Substitutions in a minibinder against Puccinia biogenesis of lysosome-related organelles complex 1 subunit 1

Target sequence: MSHHPTTQERRSSSPRNIHTPPASTGNEDPKPSDQAILSTPPTTTQTTNPHLVLRDKVHALSKDWLAGMRADFLEVQELMNINQQLAQDFGDWVEAGAIDSLVRQEKVLRESLNDIHFLESQAEAERDRMDLAISEMKRITDRLLDSSS

Starting binder sequence: DDDDDDDDDDDDDGDDFEELIDMLEKAEDIKEKLKKVHLRSLSRFIRMLEELLEDLEEEAKENGDDEELNELISYVKSALKDFKKSYKKFKSQ

Folding the sequences together gives this model.
Amino acid sequence: MSHHPTTQERRSSSPRNIHTPPASTGNEDPKPSDQAILSTPPTTTQTTNPHLVLRDKVHALSKDWLAGMRADFLEVQELMNINQQLAQDFGDWVEAGAIDSLVRQEKVLRESLNDIHFLESQAEAERDRMDLAISEMKRITDRLLDSSS
Amino acid sequence: DDDDDDDDDDDDDGDDFEELIDMLEKAEDIKEKLKKVHLRSLSRFIRMLEELLEDLEEEAKENGDDEELNELISYVKSALKDFKKSYKKFKSQ
């Protein structure tokens, strides 16, 4: 399930390891980069360096992506929990010996439950690629700023 | 024959079949919802990249030939192509 969500970035790839029952509703507020911004008053300085604007846009994209991913992750987690309960109910049904005349349909359901896990595995790989893309864009933007200073 | 027992056995198969059909429908519903969530995530990321690309290309018109800016533009274009391909793949599954 969440083997590798986000562990690509130092912090965000260690799954935010949210593995705290994060489902507390208090989601992360969408602040621009938390560190120095909070220690400086959030003054909207009108610097004219357009490369700082681009870096800020990439960081805002990263924050917006993480916020959207948190909501999507909770929905996926609920669906996979429902799937796990369904798999348990099916196993209990099989153990009760209900299936002599239904063997083919049991195979179809078992395959469908496996397909759900495979689909989620593919989706998790896509999310990892998105995290990597954000990391790469941050790296290039940082080089752009260094070269412009 | 009024064993009535023969009639009772039909119910066992019907109940098991109906319960299995309900499980199959629930599994299909989970699969559809998972697909919808994944397509929504991909679509949102693609839209974010498209907006970023517009900003990058506008910056390139103003600042001319910056090597790192061109690298970023090229990377975003390549990522967009790849994620749009992934969107089509997931949608057709």
């Amino acid at each position: 399930m969440s083997h590798h969500p986000t562990t690509q970035e130092r912090r965000s790839s260690s799954p935010r390891n949210i593995h705290t029952p994060p489902a507390s509703t208090g989601n992360e507020d969408p602040k621009p980069s938390d560190q120095a911004i909070l220690s400086t008053p959030p003054t909207t300085t009108q610097t004219t360096n357009p490369h700082l604007v681009l870096r800020d846009k990439v960081h805002a994209l990263s924050k917006d992506w993480l916020a959207g991913m948190r909501a999507d992750f909770l929905e996926v987690q609920e669906l996979m929990n429902i799937n796990q309960q369904l798999a348990q109910d099916f196993g209990d049904w099989v153990e009760a010996g209900a299936i002599d005349s239904l063997v083919r349909q049991e195979k179809v359901l078992r395959e469908s439950l496996n397909d759900i896990h495979f689909l989620e595995s593919q989706a998790e790989a896509e999310r990892d690629r998105m995290d990597l893309a954000i990391s790469e864009m941050k790296r290039i933007t940082d080089r752009l700023l260094d070269s412009s200073s | 024959d009024d064993d009535d027992d023969d009639d009772d056995d039909d119910d066992d198969d019907g109940d098991d079949f109906e319960e299995l059909i309900d499980m199959l429908e629930k599994a299909e519903d989970i699969k559809e919802k998972l697909k919808k969530v994944h397509l929504r995530s991909l679509s949102r990321f693609i839209r974010m990249l498209e907006e970023l690309l517009e900003d990058l290309e506008e910056e390139a018109k103003e600042n001319g030939d910056d090597e790192e800016l061109n690298e970023l533009i090229s990377y975003v274009k390549s990522a967009l192509k790849d994620f749009k391909k992934s969107y089509k793949k997931f949608k057709s599954q």

All structures and binding effects described here are computed predictions, and none has been measured.

1. The first variant is A27->E, in the binder's first helix, where the alanine only grazes target L86, L109, S112, L113 and I116. Predicted binding is essentially unchanged, and the starting design remains the current lead. The glutamate reaches target L86 and L113 but finds no charged partner. Any gain from the extra packing may be offset by the cost of placing a carboxylate among leucines.

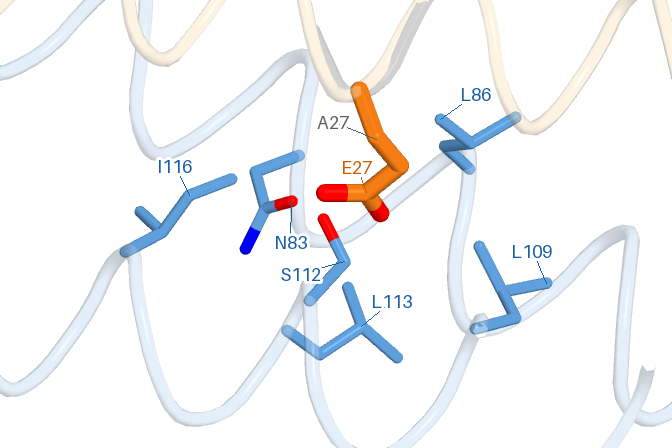
Binder substitution A27->E near target L86, L109, S112, L113 and I116, with the old side chain in gray, the new one in orange and target residues in blue. Each close-up shows one of several predicted models, with close polar atoms joined by dashes; a bond that most other predictions lack is treated as absent in the text.

2. Next comes L20->I + E59->V, toward opposite ends of the first helix. Binder L20 rests against target W93, L102, Q105 and L109, and binder E59 against target L54. The pair is predicted to strengthen binding and becomes the current lead. I20 trades target L102 for target F90, while V59 stays on L54. Elsewhere, binder D16 gains a backbone hydrogen bond to target W93 and binder N63 meets target P50, although binder F90 loses some packing. Valine is plausibly a better neighbor for leucine than glutamate is, and isoleucine may fit the aromatic patch better, but neither substitution is tested alone.

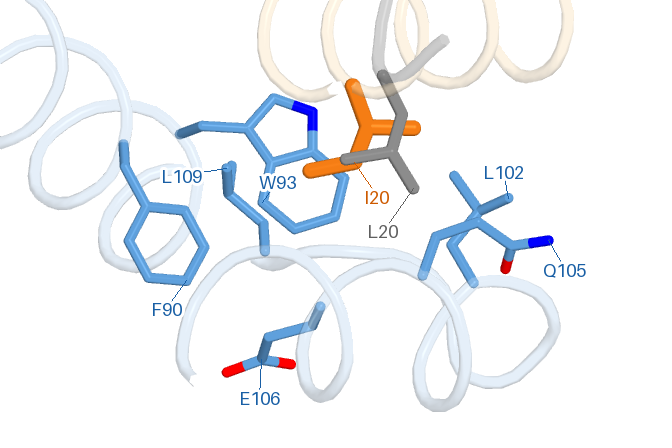
Binder substitution L20->I with target F90, W93, L102, Q105 and L109.

3. I30->Y + E68->Y places a tyrosine in each binder helix. I30 sits against target I82, N83 and I116, while E68 contacts target L144 and forms a salt bridge with target R143. This variant is expected to reduce affinity and is set aside. Y30 gains target L79 and a hydrogen bond to target E120, but leaves I82, and binder L34 loses its own contact with L79. Y68 lies along target R143, L144 and S147 with no salt bridge. Crowding around position 30 or the lost charge pair could be responsible, and the two cannot be separated here.

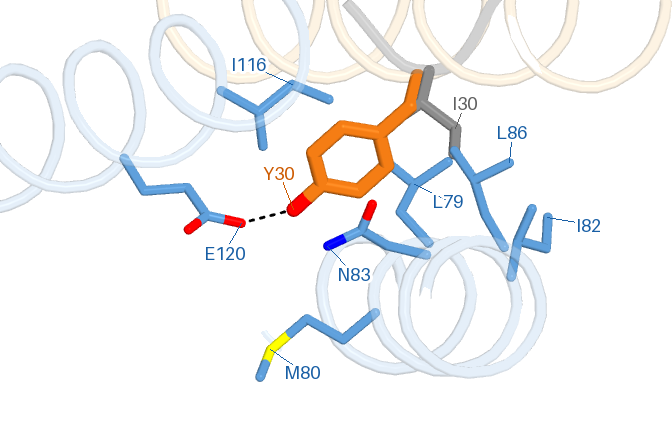
Binder substitution I30->Y with target L79, I82, N83, I116 and E120.

4. F45->Q replaces a first-helix aromatic ring that nestles among target W65, M130, A133 and I134. The substitution is predicted to weaken binding, so it is dropped. Glutamine still touches W65 and M130 but no longer reaches A133 or I134. Nearby, binder L42 shifts from target M130 to E126, and binder S41 loses its hydrogen bond to target D72. A smaller, polar amide probably leaves this hydrophobic pocket underfilled.

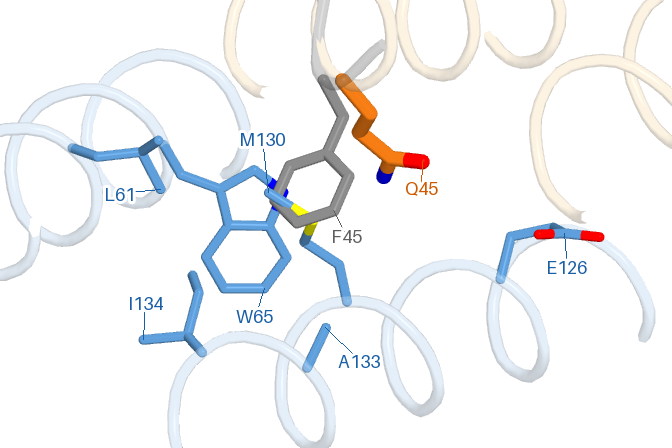
Binder substitution F45->Q with target W65, M130, A133 and I134.

5. In M48->L + F83->G, the binder's first-helix methionine starts out against target L61, D64 and W65, and its second-helix phenylalanine against target R129 and M130. Expected affinity stays about level, and the current lead is kept. L48 preserves the methionine's contacts, whereas G83 makes no lasting contact with the target. Binder E68 gains a hydrogen bond to target S147, and binder F90 regains target Q122 and E126. The ring at 83 may be dispensable, or these gains and the leucine may mask its loss.

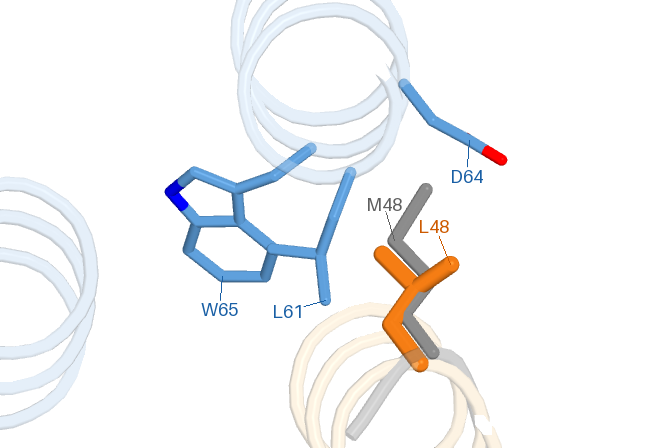
Binder substitution M48->L with target L61, D64 and W65.

6. A27->Y returns to the binder alanine that lies just within reach of target L86, L109, S112 and I116. Tyrosine here is expected to reduce affinity, and it is not carried forward. The ring presses against all of those residues and target L113 as well. Farther along the helix, however, binder D16 loses its backbone hydrogen bond to target W93, binder F17 leaves target L102, and binder I20 leaves target F90. Since flexible glutamate is tolerated here, the likely problem is a bulky, rigid ring that disturbs how the helix sits.

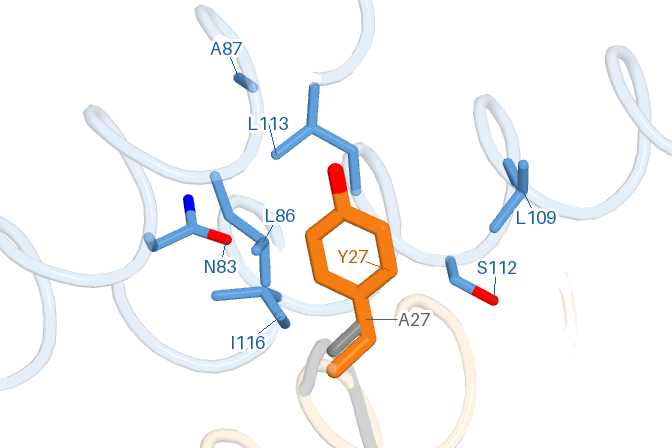
Binder substitution A27->Y with target L86, L109, S112, L113 and I116.

7. D16->R changes a residue early in the binder's first helix, whose only link to the target is a backbone hydrogen bond to W93. This variant is predicted to strengthen binding by a large margin and takes over as the current lead. Arginine keeps that bond, adds hydrogen bonds to the backbone of target W93 and G97, and lies against target W93 and I99. Binder I20 also exchanges target F90 for E106. Here a target helix ends in a loop, where backbone carbonyls tend to be exposed. Arginine probably suits the site because its long stem can cover nonpolar surface while its guanidinium group donates hydrogen bonds, and aspartate can do neither.

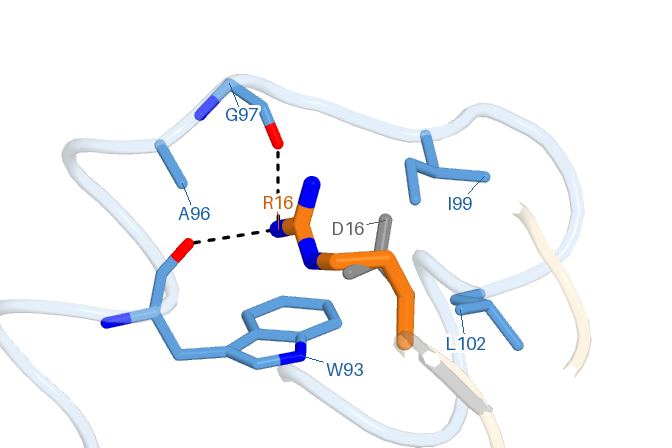
Binder substitution D16->R with target W93, A96, G97 and I99.

8. I30->V shortens the binder side chain that contacts target I82, N83 and I116. No appreciable change in binding is predicted, and isoleucine stays. Valine holds on to I82 and I116 but loses N83, and neighboring binder K31 gives up a hydrogen bond to target S112. A compact branched side chain appears sufficient so long as it reaches the target's isoleucines.

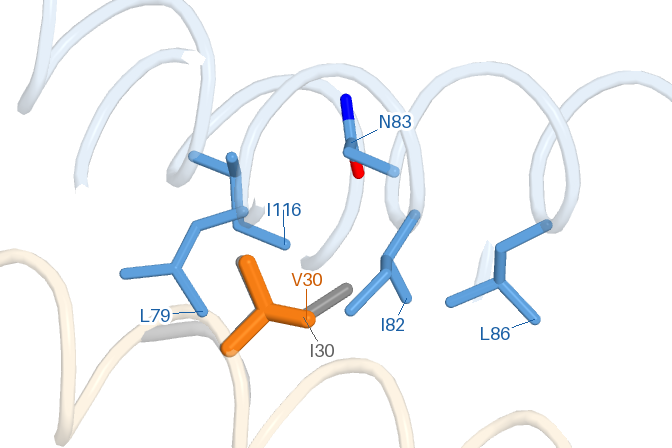
Binder substitution I30->V with target I82, N83 and I116.

9. E19->Q removes the charge from a first-helix binder residue lying against target W93. The variant is expected to match the current lead in affinity and is not adopted. Glutamine makes the same contact, which suggests that the shape these side chains share matters more to the tryptophan than their charge does.

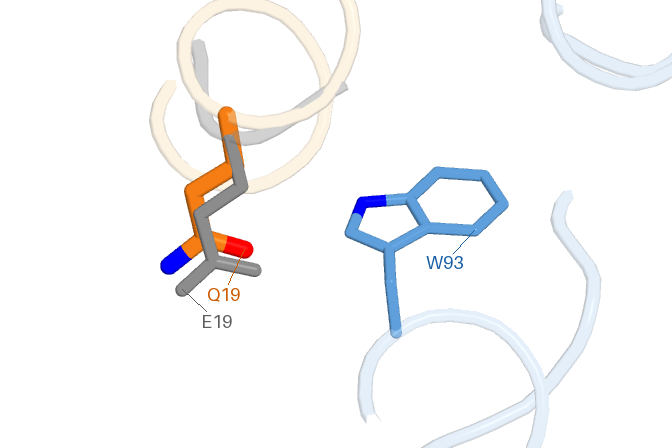
Binder substitution E19->Q with target W93.

10. K33->R + D82->S alters both binder helices. K33 leans on target L79, and D82 only brushes target R129. Together they leave predicted binding about where it was, and neither is retained. R33 contacts L79 as lysine does, and S82 forms a hydrogen bond to R129, while the bond from binder K31 to target S112 disappears. The new hydrogen bond may be worth little because it competes with water and replaces a possible longer-range attraction between aspartate and arginine.

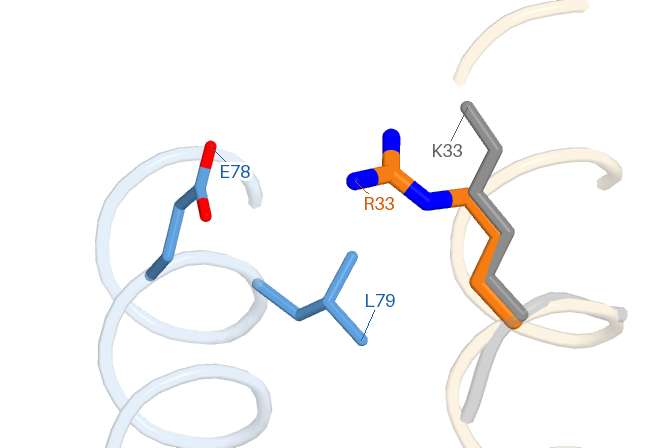
Binder substitution K33->R with target E78 and L79.

11. K26->R + K31->N changes a pair of lysines in the binder's first helix. K26 touches target L86, while K31 has a hydrogen bond to target S112, a salt bridge with D115 and packing against I116. The combination is predicted neither to strengthen nor to weaken binding, so the current lead stands. R26 keeps L86 and adds a salt bridge with target D89, but the short N31 hardly reaches target D115, I116 or L119. One charge pair may compensate for the other, or both may contribute little.

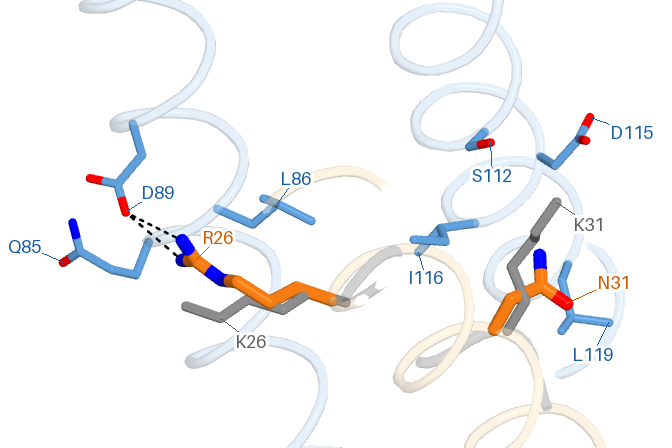
Binder substitutions K26->R + K31->N with target L86, D89, S112, D115, I116 and L119.

12. Q93->V affects the binder's last residue, which lies beyond the second helix and forms a hydrogen bond to target Q122. Expected affinity hardly moves, and glutamine is kept. Valine has no persistent target contact, and binder K31 again loses its bond to target S112. A hydrogen bond from a chain end, where motion is usually high, probably adds little.

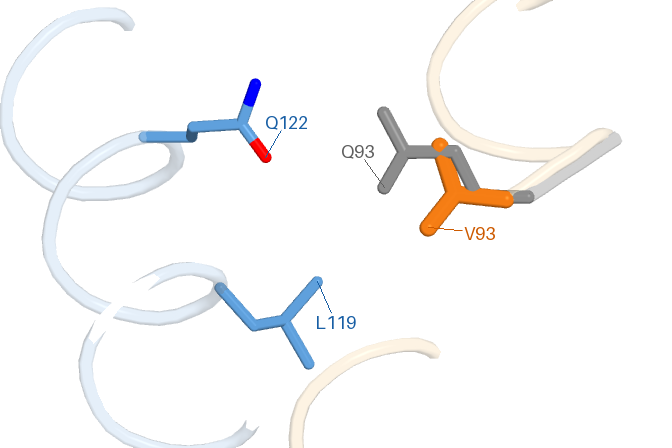
Binder substitution Q93->V with target L119 and Q122.

13. E68->D shortens an acidic residue in the binder's second helix, which in the current lead contacts only target L144. Binding is predicted to be much the same, and the substitution is not taken up. Aspartate stays on L144 and forms a salt bridge with target R143, while the contact with target P50 passes from binder N63 to V59. Binder E71 already pairs with R143, so another acidic partner may offer little extra.

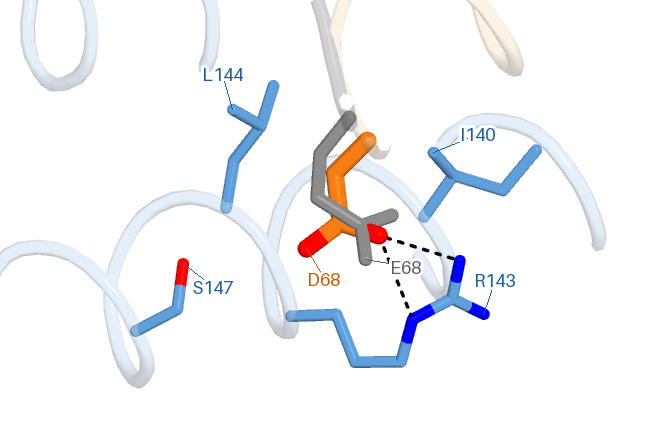
Binder substitution E68->D with target R143 and L144.

14. D5->I + M48->Q combines a change in the binder's acidic N-terminal stretch, where D5 has no stable target contact, with one at the methionine beside target L61, D64 and W65. The expected effect on affinity is negligible, and the current lead is unchanged. I5 also stays clear of the target, and Q48 retains only L61. Taken with the earlier leucine variant, this suggests that position 48 is fairly permissive, although neither replacement is tested alone.

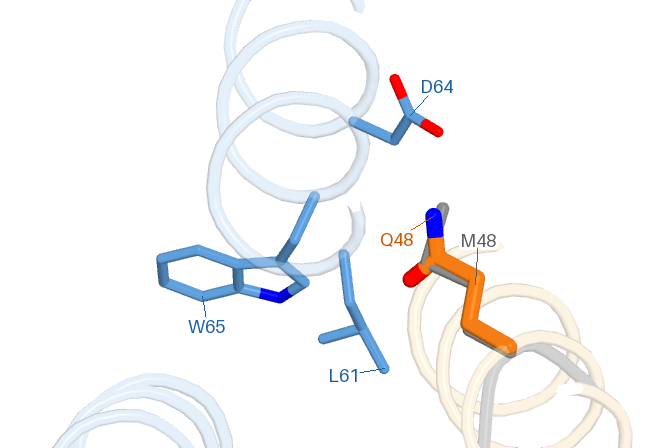
Binder substitution M48->Q with target L61, D64 and W65.

15. K33->R now appears by itself, at the binder lysine resting on target L79. Predicted binding is on a par with the current lead, which is retained. Arginine keeps the L79 contact without adding a salt bridge, and binder K31 loses its hydrogen bond to target S112. The nonpolar stem common to lysine and arginine seems to be all that L79 uses.

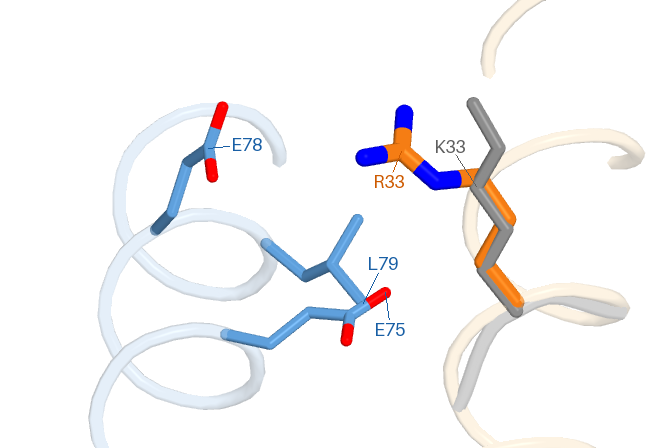
Binder substitution K33->R with target E75, E78 and L79.

The best design overall is variant 7, which carries D16->R + L20->I + E59->V. It is predicted to bind far more strongly than the starting design, and its interface is modelled with confidence.

Final binder sequence: DDDDDDDDDDDDDGDRFEEIIDMLEKAEDIKEKLKKVHLRSLSRFIRMLEELLEDLEEVAKENGDDEELNELISYVKSALKDFKKSYKKFKSQ

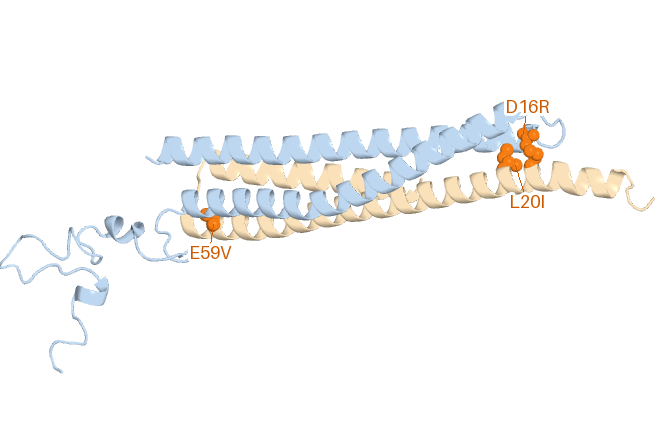
The whole final complex, with the target in pale blue, the binder in pale orange and side chains that differ from the start as orange spheres.

Against this target, the predictions favor a long binder helix with a nonpolar face, supported by a second helix. The clearest single preferences are arginine at binder position 16, reaching the backbone of target W93 and G97 and covering I99, and a large hydrophobic side chain such as phenylalanine at 45, among target W65, M130, A133 and I134. Isoleucine at 20 and valine at 59 are favored as a pair. Position 30 accepts isoleucine or valine, and position 27 accommodates alanine or flexible glutamate.

The modelled interface also rests on binder residues that are never varied, so their individual worth is unknown. M23, L24, L34, L49, L52, L72 and Y75 supply hydrophobic packing, R40 and R44 pair with target D72, and D55 and E71 pair with target K57 and R143, respectively. Binder positions 19, 33, 48 and 93 tolerate the replacements tried, and new polar contacts from 26, 68 and 82 bring no net predicted gain in the variants that contain them. The predictions argue against a bulky ring at 27, a polar amide at 45, and tyrosines at 30 and 68 together.